# Side-chain requirements of a nanobody interface with a SWIM-type domain protein

The target was a SWIM-type domain-containing protein from Pseudovibrio exalbescens, and the sequence used may represent one domain of it. Its binding site combined helical surfaces with a short strand and neighbouring loops. All structures and binding effects described here were predicted by computation, and none was measured.

Target sequence: MPSFTFDLKPQNERQQRVHVVYGPGTFSMICSCGSRTVCRHMVSLLAAETEQLTSNNAQELEMVVAQFKAEVVPVYQQQVKDEEIA

Starting nanobody sequence: QVQLQESGGGLVQAGGSLRLSCAASGSTLSNYYVGWYRQAPGKEREQVAGILSRAVIYYADSVKGRFTISRDNDTVYLQMNSLKPEDTAVYYCAAALLDGTIRRPTPVYWGQGTQVTVSS

Predicted starting complex, target first:
């Protein structure tokens, strides 16, 4: 399965690294900050903020964003569709 | 725990514009996926737009080109232009803190809704 590593510019904090692995039906992001949910570092990547990268892989970031939209967002959309609103 | 409040609904003539806002109390929305949903009487609820970031934005086909979703740290906006009578519905915002892996469920927090009525 494709695996990517992105290094982010530090902004008055430790430099963070995000690892991404994806494949059919699978998408995983893990940030060195330790968050188990989408964190601000992951949001920066998912905003395609290539200016925030210190790693030289902006093209790979575009692939990751496309895959997140394809694999993760629909799961949330289906969850919300299945929920009852009062 | 996140509590959401919509605002900006109302009555408008066809072709007009409205801007909806969704704000959280007790938290920011900066890491949340926020969606706008609508439900008209007798119809199923549908998602019209969603945003996590400037690069992760969703629009339903029925509103593309007419509606624009945007955000700052605390507030998510839905700019609705060229409104049509079929856009008449109660509009709800919903927020979820997404799991970066494909896992379900995460908590989803809903607003109470705001009425949008588009007269012909």
């Amino acid at each position: 399965m494709p695996s990517f590593t992105f290094d982010l510019k530090p902004q008055n904090e430790r430099q963070q690294r995000v690892h991404v692995v994806y494949g059919p039906g699978t998408f995983s992001m893990i940030c060195s900050c330790g968050s188990r949910t989408v964190c601000r570092h992951m949001v920066s990547l998912l905003a395609a903020e290539t200016e925030q990268l210190t790693s030289n892989n902006a093209q790979e970031l575009e692939m990751v964003v496309a895959q997140f939209k394809a694999e993760v967002v629909p799961v949330y959309q289906q969850q919300v569709k299945d929920e009852e609103i009062a | 725990q996140v509590q959401l409040q919509e605002s900006g609904g109302g009555l408008v003539q066809a072709g007009g514009s409205l801007r909806l806002s969704c704000a959280a109390s007790g938290s920011t929305l900066s890491n949340y996926y926020v969606g706008w949903y609508r439900q008209a009487p007798g119809k199923e609820r549908e998602q019209v737009a969603g945003i996590l970031s400037r690069a992760v934005i969703y629009y339903a086909d029925s509103v593309k080109g007419r509606f624009t979703i945007s955000r700052d740290n605390d507030t998510v906006y839905l700019q609705m232009n060229s409104l049509k009578p079929e856009d008449t519905a109660v509009y709800y915002c919903a927020a979820a803190l997404l799991d970066g892996t494909i896992r379900r469920p995460t908590p989803v927090y809903w607003g109470q809704g705001t009425q949008v009525t588009v007269s012909s």

Residues are numbered sequentially along each chain, without an antibody numbering scheme. In the starting model, the nanobody's CDR2 lay against target L46, A47, F68 and K69. CDR3 formed backbone hydrogen bonds with target F27, M29 and V38, while CDR1 touched target C39 and V73, and framework residues met the target's C-terminal region. Each candidate was made by mutating the binder and was compared with the best design up to that point, called the working design.

## 1. V56L/Y58G

V56L/Y58G was predicted to be strongly damaging. In CDR2, V56 had rested against target L46, F68 and K69, whereas Y58 only grazed target Q77. The candidate could not be placed reliably on the target, so its contacts were unknown. A longer side chain at 56 may have crowded the interface, or glycine at 58 may have loosened the binder's structure. The starting sequence remained the working design.

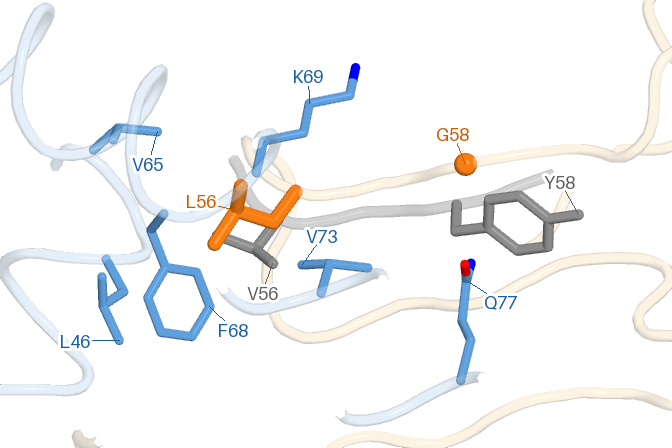
V56L/Y58G near target L46, F68, K69 and Q77, with old side chains in gray, new ones in orange and target residues in blue. Dashes in these pictures mark polar contacts in a single prediction; the discussion ignores those that don't recur across predictions.

## 2. L52F/D99I

The pair L52F/D99I was also predicted to be severely damaging and was discarded. Binder L52 had packed against target L46 and F68, and D99 had made only marginal contact with target R36, V38 and V72. No dependable model of the complex emerged. A rigid ring may have been too bulky for the space leucine occupied, although the effect of D99I could not be separated.

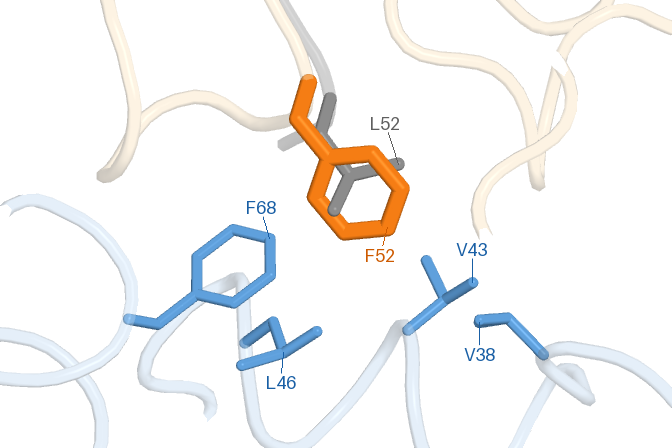
L52F beside target V38, V43, L46 and F68.

## 3. Y33D/L98Y

Combining Y33D with L98Y was predicted to be highly damaging. Binder Y33 had covered target V73, while L98 had packed against target F68 and Y76 and shared a backbone hydrogen bond with target V38. The candidate's orientation was unresolved. Both mutations brought polar groups to largely hydrophobic contacts, and tyrosine added bulk as well, so either could have been responsible. Neither was kept.

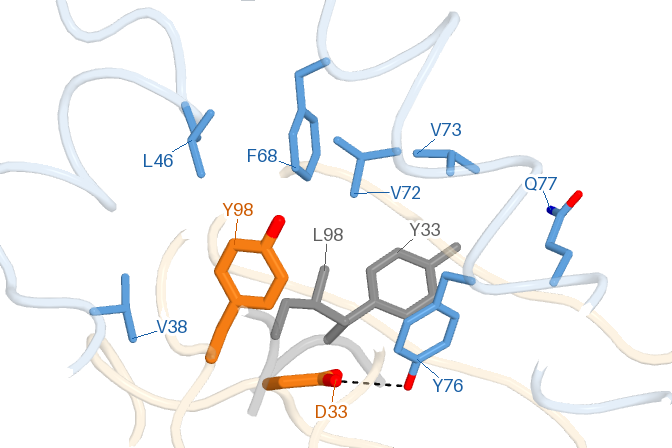
Y33D/L98Y among target V38, F68, V73 and Y76.

## 4. G100D/I102L

G100D/I102L was predicted to be damaging. In CDR3, D100 preserved glycine's backbone hydrogen bond to target M29 and added both packing and a backbone bond with target R36. Binder I102 had contacted target T26, F27, E71, V72 and V75, with a backbone bond to F27. Leucine lacked that bond and packed against target F27, M29, F68 and V72. The gains at 100 apparently did not offset the costs of the pair, and the working design was unchanged.

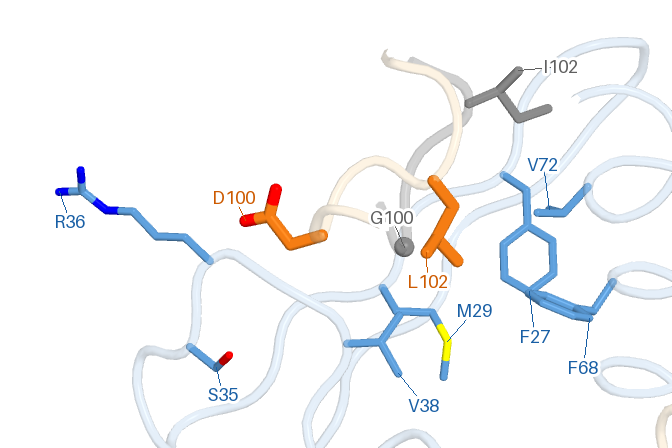
G100D/I102L with target F27, M29, R36, F68 and V72.

## 5. L52I/I102L

For L52I/I102L, the prediction was strongly damaging. Binder I52 still touched target F68 but no longer L46, and L102 retained only packing against target F27 and V72. Binder L98 also lost its backbone bond to target V38, and new contacts elsewhere, such as binder Y33 with target Q77, did not compensate. Because leucine and isoleucine are isomers, the result suggested that branching mattered at one or both positions. The pair was dropped.

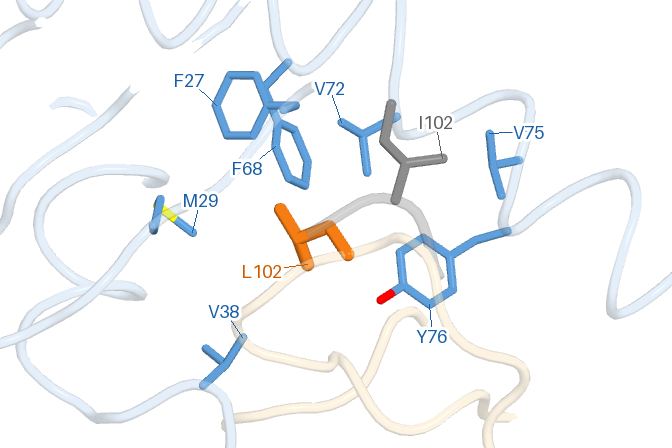
I102L near target F27, V72 and V75.

## 6. S53G/R103Q

A damaging effect was predicted for S53G/R103Q, which was not adopted. Binder S53 had donated a hydrogen bond to the backbone of target L46 and packed against target A47, whereas glycine merely brushed target V43. Neighbouring binder R54 traded its hold on target A47 for a salt bridge with target E49. Position 103 made no persistent contact with either side chain, so loss of the serine hydroxyl was the likelier, though unproven, cause.

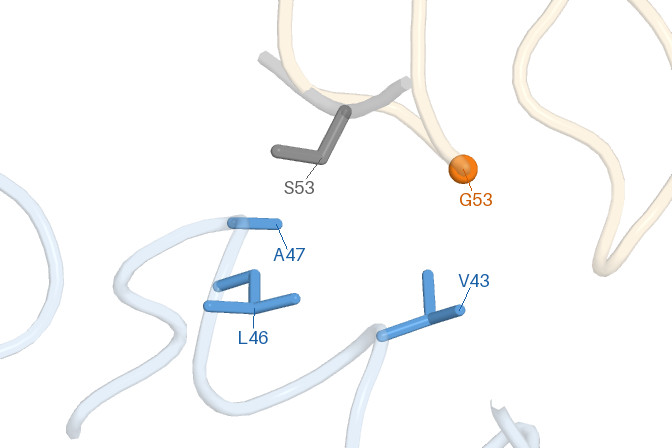
S53G opposite target V43, L46 and A47.

## 7. N31D/L98W

N31D/L98W was predicted to be very damaging, and the working design stood. Binder N31 had lain against target C39, and L98 against target F68 and Y76, but the candidate found no convincing binding position. Tryptophan may have overfilled the space at 98. Aspartate, although close to asparagine in shape, also introduced a charge that would be costly to bury.

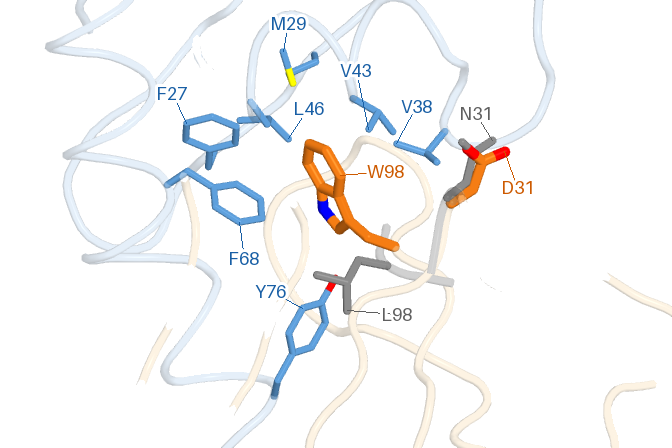
N31D/L98W with target V38, V43, F68 and Y76.

## 8. N31T

The single mutation N31T was predicted to be advantageous. In CDR1, threonine maintained the contact with target C39 and added one with target V43. Its short, branched side chain carries a methyl group, which plausibly suited this nonpolar patch better than an amide. The gain came despite lost packing elsewhere, including that of binder I102 against target E71. This candidate became the working design.

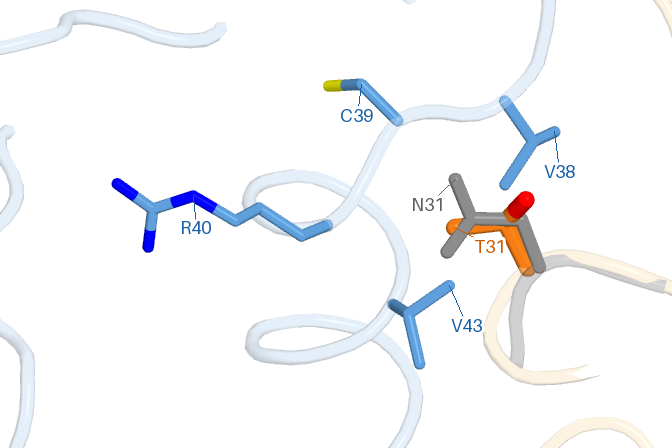
N31T beside target V38, C39, R40 and V43.

## 9. T31M

At the same position, T31M was predicted to be strongly damaging. Methionine kept the contact with target C39 but reached toward target R40 in place of V43. Asparagine had also missed V43, so that loss alone did not readily explain so large a penalty. The position appeared to favor a compact side chain over a long, flexible one, and threonine was retained.

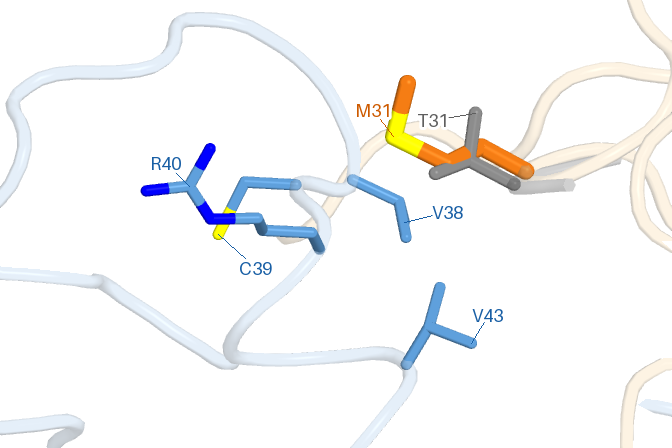
T31M beside target V38, C39, R40 and V43.

## 10. R54M/R103L

Replacing two arginines through R54M/R103L was predicted to be severely damaging. Binder R54 had packed against target A47 and hydrogen-bonded to its backbone, while R103 had only skimmed target G25 and T26. The candidate yielded no trustworthy complex. Methionine cannot donate a side-chain hydrogen bond, which offered one explanation, but the pair also removed two positive charges facing an acidic target. Both arginines stayed.

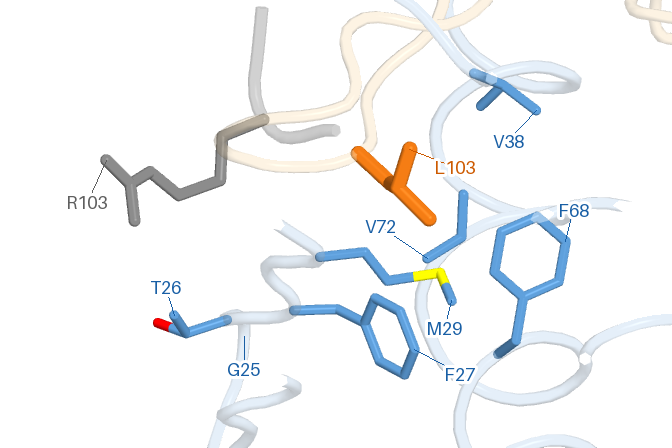
R103L near target G25, T26 and F27, with the variant superimposed on the earlier design's pose.

## 11. S53G/R54K

S53G/R54K was predicted to be highly damaging and was set aside. Both binder positions lost their hydrogen bonds to the target backbone at L46 and A47, leaving G53 faintly touching target V43 and K54 faintly touching target E49. Binder V56 also came away from target L46, F68 and K69. Since lysine preserved the charge, the geometry of these CDR2 bonds probably mattered, although the two mutations' shares were unknown.

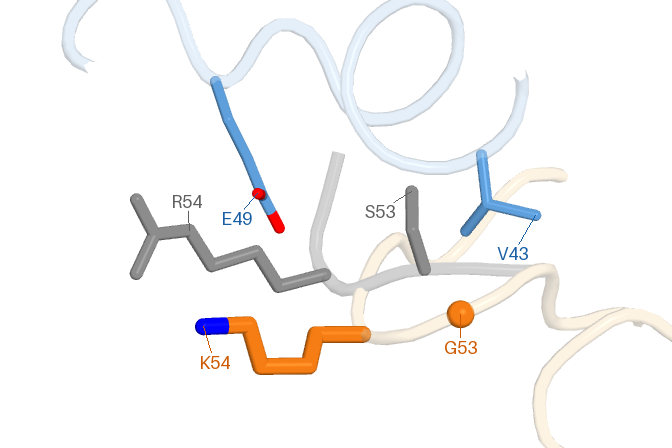
S53G/R54K near target V43 and E49, with the old binder superimposed on the new pose.

## 12. Y33V

On its own, Y33V was predicted to be strongly damaging. In the working design, binder Y33 spanned target V73 and Y76, whereas valine reached only Y76. Hydrophobic character therefore seemed insufficient, and the broad aromatic ring was probably needed to cover both helical residues. Tyrosine was kept.

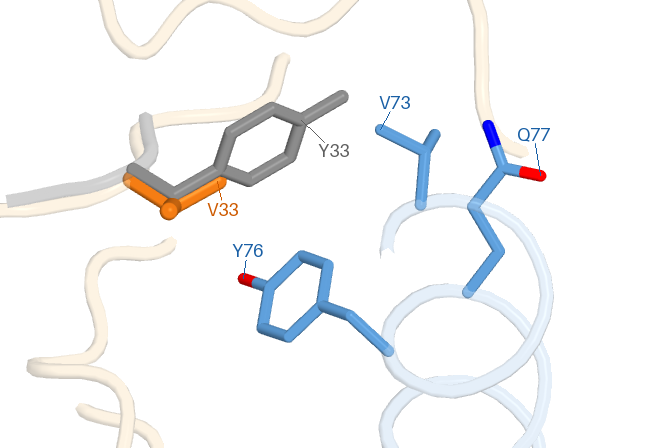
Y33V facing target V73, Y76 and Q77.

## 13. D99S/T106I

An advantageous effect was predicted for D99S/T106I. Binder S99, like the aspartate before it, only grazed target R36, T37 and V38. Binder I106 kept the backbone hydrogen bond to target Q79 and added packing against target Y76. Binder I102 gained contacts with target E71 and V75 while losing V72, and binder R45 lost a salt bridge with target E84. Nonpolar packing at 106 was a plausible benefit, but so was removing the charge at 99. Both mutations entered the working design.

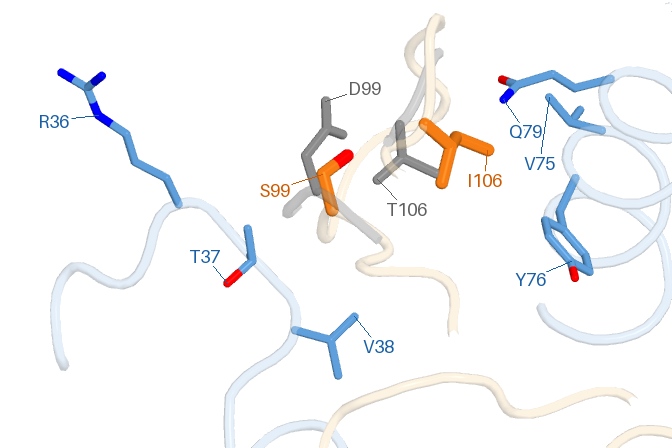
D99S/T106I with target R36, T37, V38, Y76 and Q79.

## 14. G100D/I102L

In this new background, G100D/I102L was again predicted to be damaging. Binder D100 once more added contacts with target R36. This time L102 preserved the backbone bond to target F27, and exchanged packing against target E71 for V72 and Y76. However, binder L98 lost contact with target F68, and binder Y37 lost a hydrogen bond to target Y76. The F27 bond was thus not enough to rescue the pair, which may have disturbed the surrounding fit. It was not carried forward.

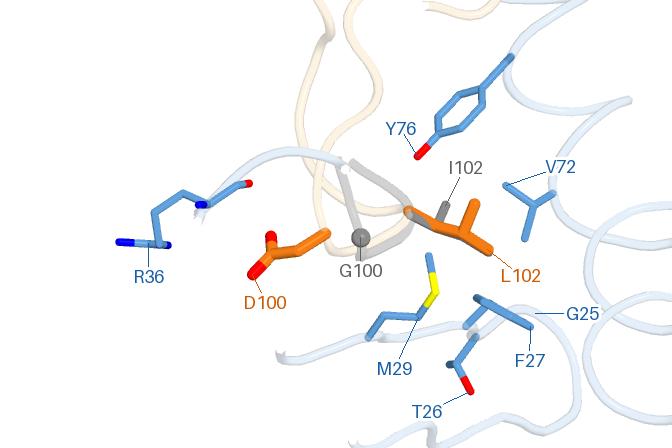
G100D/I102L among target T26, F27, M29, R36, V72 and Y76.

## 15. S53T/P105G

S53T/P105G was predicted to be advantageous. Binder T53 retained the hydrogen bond to the backbone of target L46 and extended its packing from target A47 to V43 and L46, as an added methyl group might allow. Binder P105 had scarcely contacted target Q79, whereas glycine, with a more flexible backbone and a free amide, hydrogen-bonded to it. Some contacts were lost, including binder L52 with target L46. Neither mutation could be credited alone, and both joined the working design.

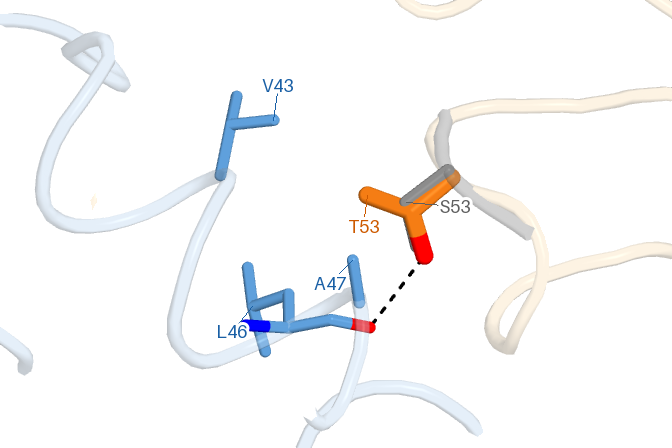
S53T opposite target V43, L46 and A47.

## 16. Y33I/L98F

The prediction for Y33I/L98F was severely damaging, and the working design was left unchanged. Like valine earlier, binder I33 touched target Y76 but not V73. Binder F98 packed against target V38, L46, F68 and V72, yet lost target Y76 and the backbone bond to V38. Binder T31 also moved off target C39 and V43. The ring may have displaced the loops, although shortening residue 33 could itself have accounted for the result.

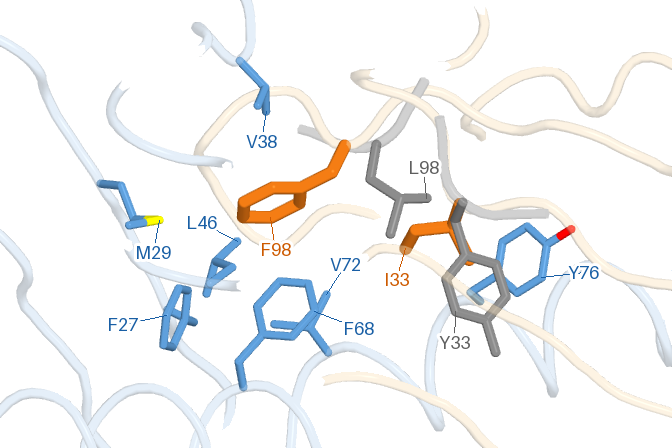
Y33I/L98F with target V38, L46, F68, V72 and Y76.

## The final design and the target's preferences

The best design was candidate 15, which carried N31T/S53T/D99S/P105G/T106I. Its predicted binding was far better than that of the starting nanobody, and its interface was modelled with confidence.

Final nanobody sequence: QVQLQESGGGLVQAGGSLRLSCAASGSTLSTYYVGWYRQAPGKEREQVAGILTRAVIYYADSVKGRFTISRDNDTVYLQMNSLKPEDTAVYYCAAALLSGTIRRGIPVYWGQGTQVTVSS

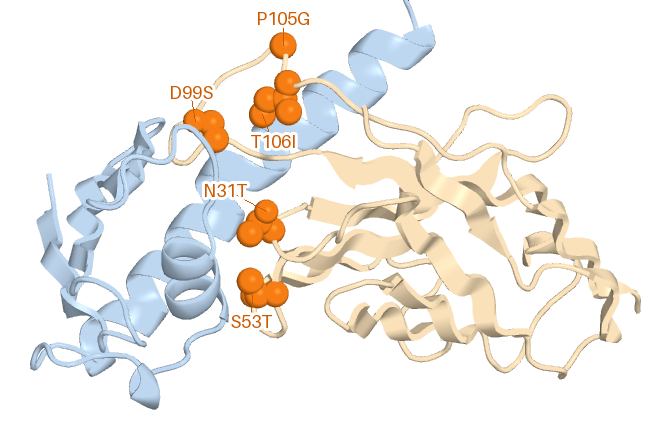
The final complex, with the target in pale blue, the binder in pale orange and side chains that differ from the start as orange spheres.

The predictions favored compact side chains around target V43, with threonine at binder 31 and, on paired evidence, at 53. They favored a large ring at binder 33 to span target V73 and Y76. In CDR2, the preferred designs held the backbone of target L46 and A47 through T53 and R54, with L52 and V56 against target F68. In CDR3, they placed L98 against target F68 and Y76, I102 against target F27, and G100 along the backbone of target M29. Serine at 99, glycine at 105 and isoleucine at 106 were favored only within pairs, the latter two bonding to target Q79 through their backbones.

The clearest changes to avoid, according to the predictions, were methionine at binder 31 and valine at 33. Aromatic residues at 98, glycine at 53, leucine at 102 and replacements of L52 or R54 appeared only in damaging pairs, so they warranted caution without individual blame. Overall, the predictions favored modest nonpolar additions that left the hydrogen bonds to the target backbone intact.